# A nanobody against a Spirochaetaceae HPr domain

The target is an HPr domain-containing protein from Spirochaetaceae: MEKTSAIIHNEKGIHVRPSGLIFKAIMGYSGTIIVTKDGVDTEINDIISILTLGLGHNCQIEISVNGENEKEMIGILKGLFEKSYEFEEQ

The binder is a nanobody (VHH), which starts as: QVQLQESGGGLVQAGGSLRLSCAASGRDFEILAAGWFRQAPGKEREFVAAILWDNGDLNYADSVKGRFTISRDNAKNTVYLQMNSLKPEDTAVYYCAAHVRRPTGILKTYWGQGTQVTVSS

In silico complex, binder last:
């Protein structure tokens, strides 16, 4: 089991588009991913579970991954949760 | 445990409308978010729409924006999907999902068994 903390840097938080990117990264992963926010644990396995977290700017979470390649997966997840997203192009 | 039951599926002509319902039942649970997914034969299950319970935020896949509307009835623990201007490519099994809080558990998503929607040209 691997655990890390993450801080949401994206100014608009983790809305549907960042949630979709996070889901793509975990799709087909056989292990268990849990995000803890304000002492509440949520198992992450779909876009709805991610959206439900309500992750706004500067929100702090703990990520835990238990499974095969958990060190690689948790690094990917921390990066995706902390990333600043820009979805509009000029 | 929480159980979800979809209803309202069926056969409809292109351009027509259907309204799907999904009722959640069980003991000692609170819905935090609910939504709809769909799966056509030979394809992966895809996201359609979701609604967050506390603030009412609505989220739609681009392919259904403007045609589908998700709504809820908190008193009945029920989520709805109004599907208008249906196209043959909307043909799929539609699955309801609800993300719930229980007093003693990790927050978790529960799934229904699906309801078939077939749109004929």
């Amino acid at each position: 089991m691997e655990k890390t903390s993450a801080i949401i840097h994206n100014e608009k938080g983790i809305h549907v588009r960042p949630s979709g990117l996070i889901f793509k990264a975990i799709m087909g992963y056989s292990g268990t991913i849990i995000v803890t926010k304000d002492g509440v644990d949520t198992e992450i396995n779909d876009i709805i579970s991610i959206l439900t977290l309500g992750l706004g700017h500067n929100c702090q979470i703990e990520i835990s991954v238990n499974g095969e390649n958990e060190k690689e997966m948790i690094g990917i997840l921390k990066g995706l949760f902390e990333k600043s997203y820009e979805f509009e192009e000029q | 445990q929480v159980q979800l039951q979809e209803s309202g599926g069926g056969l409809v002509q292109a351009g027509g409308s259907l309204r799907l319902s999904c009722a959640a039942s069980g003991r000692d649970f609170e819905i935090l978010a609910a939504g709809w997914f769909r799966q056509a034969p030979g394809k992966e299950r895809e996201f359609v729409a979701a609604i967050l319970w506390d603030n009412g935020d609505l989220n739609y896949a681009d392919s259904v924006k403007g045609r589908f509307t998700i709504s809820r009835d908190n008193a009945k623990n029920t989520v709805y999907l109004q599907m208008n201007s249906l196209k043959p490519e909307d043909t799929a099994v539609y699955y309801c999902a609800a993300h719930v809080r229980r007093p003693t558990g990790i927050l978790k998503t529960y799934w229904g068994q699906g309801t078939q929607v077939t749109v004929s040209s």

The site spans a helical surface of the target (I47, I48, S49, L51 and T52, with V16 nearby), a strand running from V40 to E43, and the loop residues N45 and D46 between them. Numbering is sequential along each chain and follows no antibody scheme. All structures and outcomes here are computed predictions, and none comes from an assay.

Each candidate adds one binder mutation to the incumbent, the best design so far, and is compared with it.

## CDR3 along the target strand

The first candidate carries I106Y, in CDR3, where the isoleucine lies against target D41, T42 and E43. If I106Y is introduced, the predicted verdict for binding is severe impairment, and the starting design remains the incumbent. The mutant cannot be placed reliably on the target, perhaps because a long aromatic ring fits poorly where a compact, branched side chain sat.

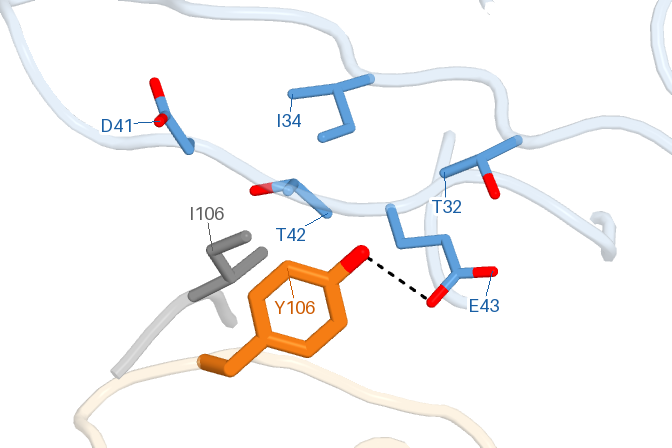
I106Y near target I34, D41, T42 and E43, with the old side chain gray, the new one orange and target residues blue. Only one of the repeated predictions is pictured each time, with dashes for its possible hydrogen bonds; some don't hold up in repeat predictions, and the text doesn't count them.

Next door is L107Y. The leucine rests on target V40 and T42, while its backbone hydrogen-bonds to the backbone of D41 and E43. Against the target, L107Y makes for an essentially unchanged binder in the prediction, and it is not kept. Tyrosine retains the side-chain contacts and the bond to E43, but the bond to D41 goes, as does binder L52's contact with target L51.

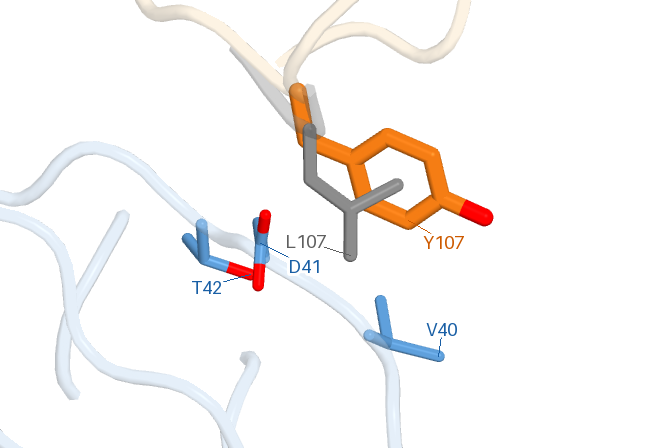
L107Y beside target V40, D41 and T42.

## The helical face from I48 to T52

A97D changes a CDR3 alanine that only grazes target I48. There is reason to expect that A97D makes binding weaker, so it is dropped. No dependable bound arrangement emerges. A carboxylate is probably costly to bury beside a hydrophobic isoleucine, especially with the target's acidic D46 nearby.

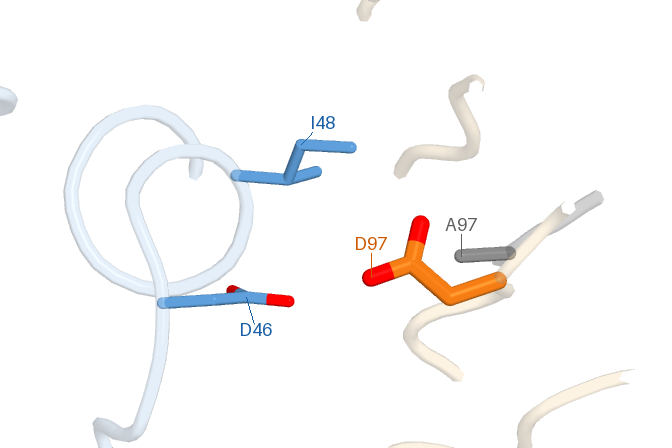
A97D with target D46 and I48.

H99V replaces a CDR3 histidine that sits against target S49 and T52. Think of H99V as a large predicted upgrade to binding; this candidate becomes the incumbent. Valine keeps those contacts and adds I48. Binder A33 also reaches I48, while binder L32 leaves T52. A small nonpolar side chain plausibly nestles against the helix better than a polar ring does.

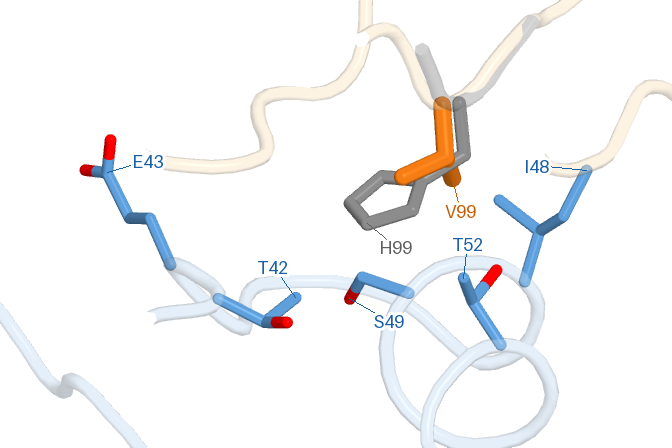
H99V among target I48, S49 and T52.

In CDR1, A34P alters another alanine that just brushes target I48. With this mutant, predicted binding is diminished, and the incumbent stays. Proline touches I48 as faintly as before, but binder N59 loses target L51. Its rigid ring may distort the local backbone and shift the binding face.

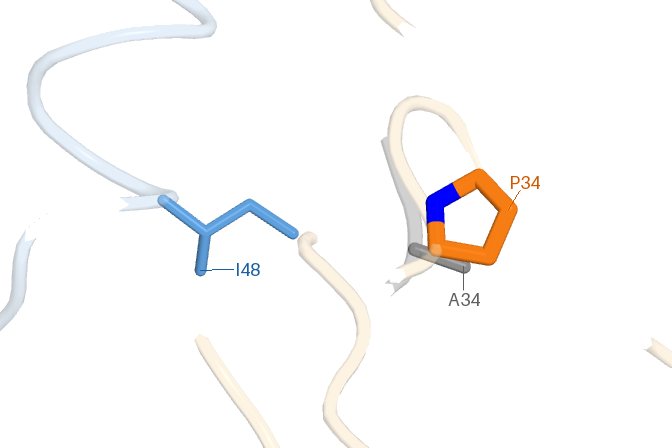
A34P near target I48.

L52R puts a charge in CDR2, where the leucine leans on target L51. If L52R is introduced, the computed verdict is no real change in binding, so leucine stays. Arginine hydrogen-bonds to the backbone of target L51 and T52, and binder A97 gains contact with I48 as A33 loses it. The new polar bonds may simply offset the lost hydrophobic packing.

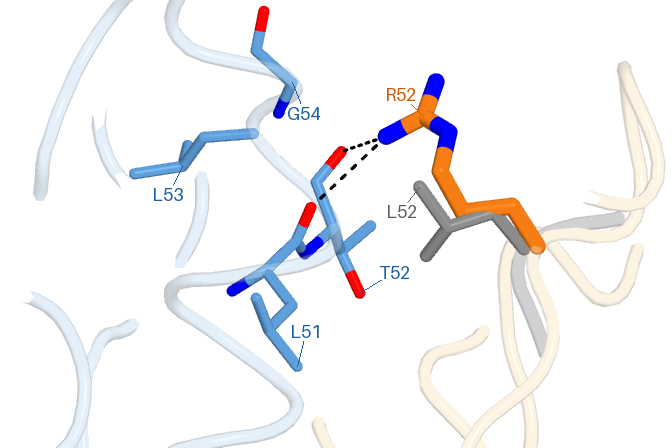
L52R beside target L51, T52, L53 and G54.

A33S adds a hydroxyl to the CDR1 alanine that now contacts target I48 and T52. Against the target, A33S makes for a better binder in the prediction, and it joins H99V in the incumbent. Serine gives up I48 but stays against T52 and hydrogen-bonds to it, while binder A97 settles onto I48. The likely benefit is a polar partner for threonine at little cost in bulk.

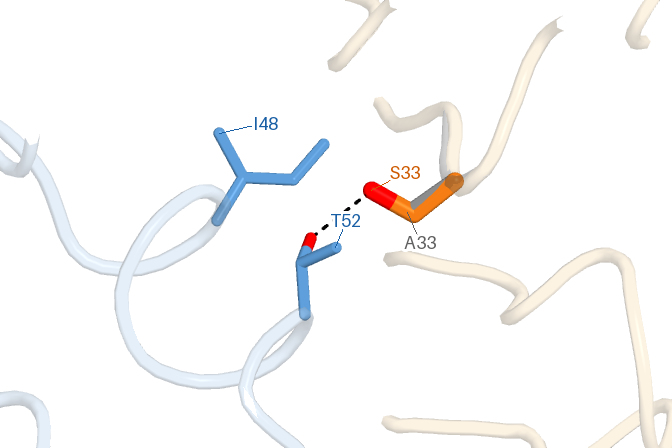
A33S with target I48 and T52.

L52R now returns alongside S33, in a design whose leucine only skims target L51 and T52. There is reason to expect that it makes binding neither stronger nor weaker, and again it is left out. Arginine bonds to the same backbone groups as before. Hydrogen bonds that replace bonds to water often bring little net gain, which could account for both results.

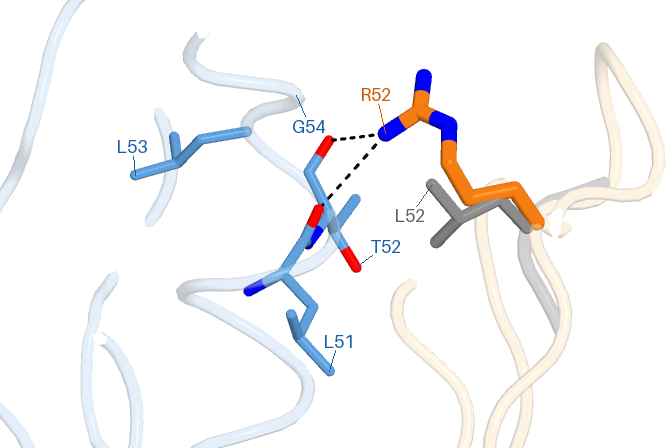
L52R, in the S33 background, near target L51 through G54.

## Side chain and backbone at the strand edge

L107P changes the binder leucine that covers target V40 and T42 and pairs its backbone with D41 and E43. Think of L107P as a predicted downgrade to binding, and it is not adopted. The pairing disappears, leaving only faint contact with the strand, although binder L32 regains T52 and binder T109 regains an earlier hold on D46. Proline has no backbone NH to donate, which probably prevents the pairing.

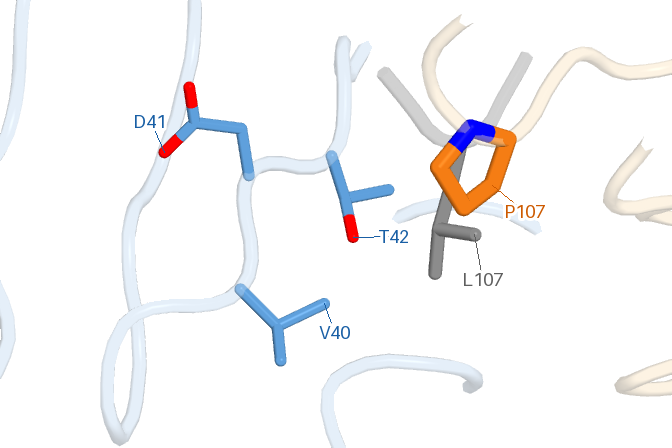
L107P opposite target V40, D41 and T42.

L107F offers an aromatic ring in place of the same leucine on target V40 and T42. Predicted binding for this mutant is greatly diminished, so leucine remains. Phenylalanine keeps the packing and backbone bonds; binder T109 bonds to D46, and binder A97 loses I48. These contacts explain neither so large a drop nor why the similar tyrosine is tolerated in the starting design.

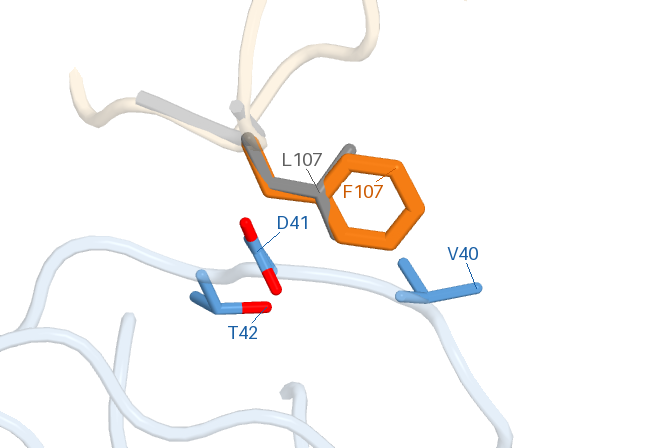
L107F against target V40, D41 and T42.

I106R revisits the binder isoleucine lying across target D41, T42 and E43. If I106R is introduced, the modelled verdict for binding is impairment, and the incumbent stands. Arginine touches target I34 and D41 but leaves T42 and E43, forming no salt bridge despite its acidic neighbours. Together with tyrosine, it suggests that this position prefers a compact hydrophobic side chain.

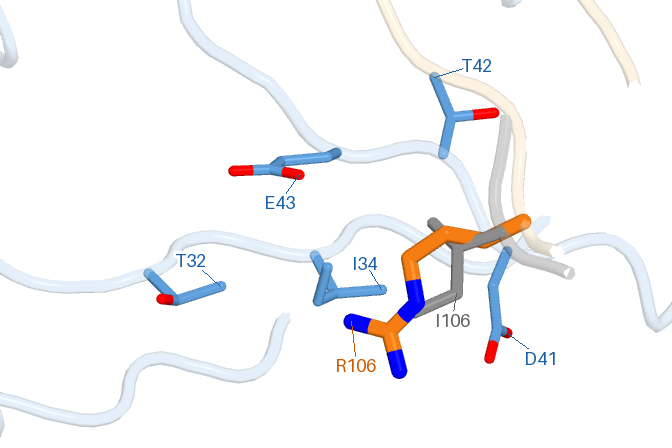
I106R near target I34, D41, T42 and E43.

## Around I48 and the adjoining loop and strand

G35P replaces a CDR1 glycine in marginal contact with target I48. Against the target, G35P is predicted to make for a much worse binder and is discarded. The complex has no trustworthy pose. Exchanging the most flexible residue for the most constrained may disturb the nanobody's own structure.

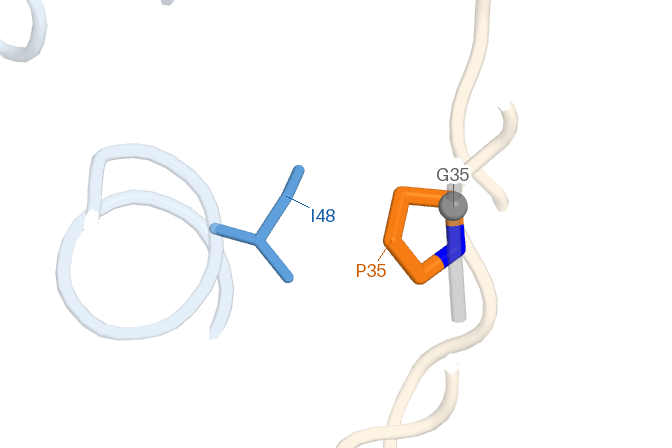
G35P near target I48.

K108P alters a CDR3 lysine that makes only glancing contact with target E43. There is reason to expect weaker binding from K108P, so lysine stays. Proline has no lasting contact with the target, though binder L32 and L52 pick up T52 and L51, respectively. It may constrain the loop awkwardly, right beside the backbone pairing at position 107.

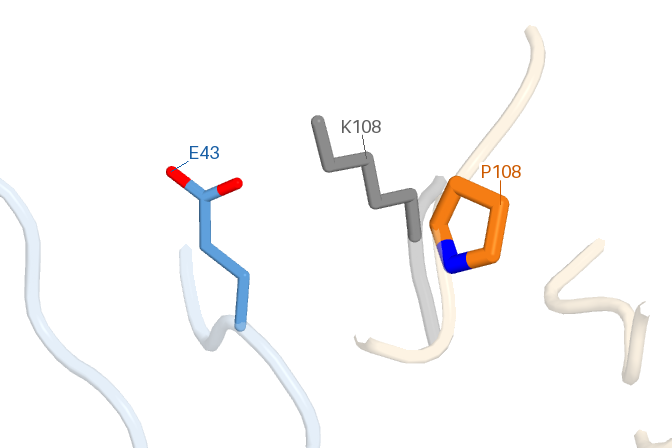
K108P near target E43.

L107K puts a positive charge in place of the binder leucine on target V40 and T42. Think of L107K as a downgrade to modelled binding, which leaves the incumbent in place. Lysine preserves the packing and backbone bonds, and binder L32 gains T52. A charged side chain may suit valine less well, but the contacts alone do not show the cause.

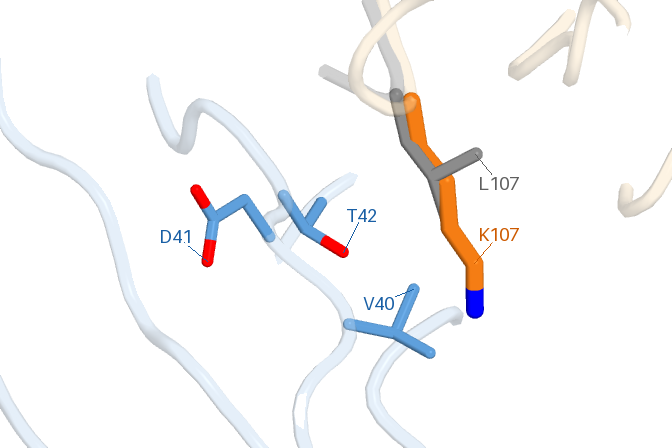
L107K beside target V40, D41 and T42.

A97G removes the binder methyl group that now rests on target I48. In this mutant, predicted binding is diminished, and alanine is retained. Glycine hardly reaches I48, and framework F47 loses target L51, although binder T109 bonds to D46. Given the aspartate result too, a small nonpolar side chain seems to suit this spot.

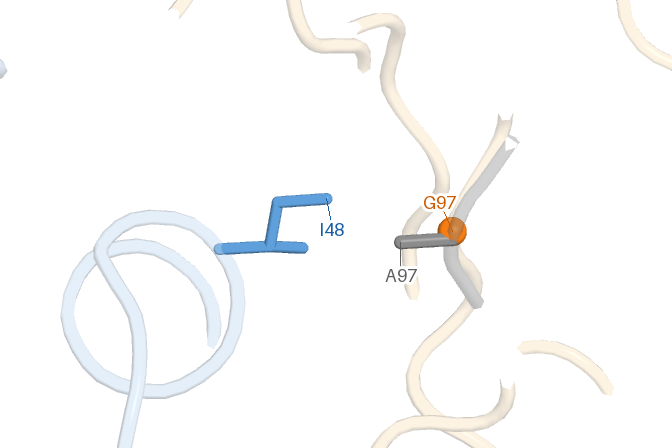
A97G beside target I48.

T109K lengthens a CDR3 threonine that lightly touches target N45, I48 and S49. If T109K is introduced, the predicted verdict for binding is severe impairment, and it is not carried forward. Yet lysine hydrogen-bonds to N45, lies against D46 and I48, and forms a salt bridge with D46. These attractive-looking contacts do not explain the loss, though partly burying a charge could cost more than they return.

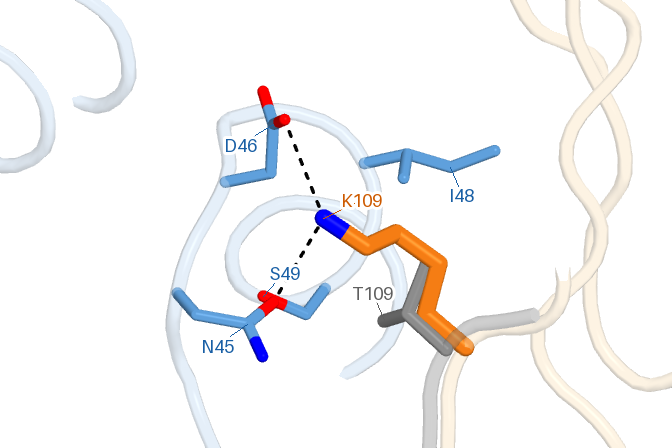
T109K among target N45, D46, I48 and S49.

## The assembled interface

The best design combines H99V and A33S. It has a confidently modelled interface and is predicted to bind far better than the start: QVQLQESGGGLVQAGGSLRLSCAASGRDFEILSAGWFRQAPGKEREFVAAILWDNGDLNYADSVKGRFTISRDNAKNTVYLQMNSLKPEDTAVYYCAAVVRRPTGILKTYWGQGTQVTVSS

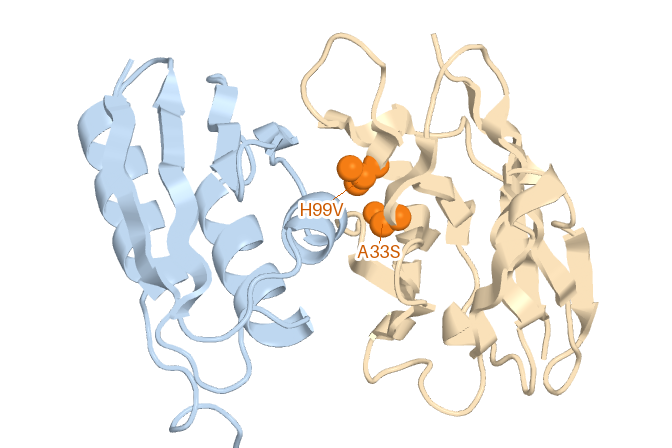
The whole final complex, with the target pale blue, the binder pale orange and the side chains that differ from the start as orange spheres.

## What this target wants from a binder

On the helix, the predictions favor close, mostly nonpolar packing. Target I48 is surrounded by binder F37, A50, A97 and V99, with alanine preferred at 97 and valine at 99. Target T52 suits a small hydrogen-bonding partner, S33. Binder F47 and N59 cover target V16 and L51, while position 52 accepts leucine or arginine about equally. At the periphery, framework R45 and W111 meet target D46, and framework E44 touches target M27, though these positions are untested.

Along the target strand, the predictions favor aliphatic side chains, I106 and L107, with the backbone at 107 free to pair with D41 and E43. They disfavor proline at binder positions 34, 35, 107 and 108, aspartate or glycine at 97, tyrosine or arginine at 106, phenylalanine or lysine at 107, and lysine at 109. Fit appears to matter more than added charge, even beside the target's acidic residues.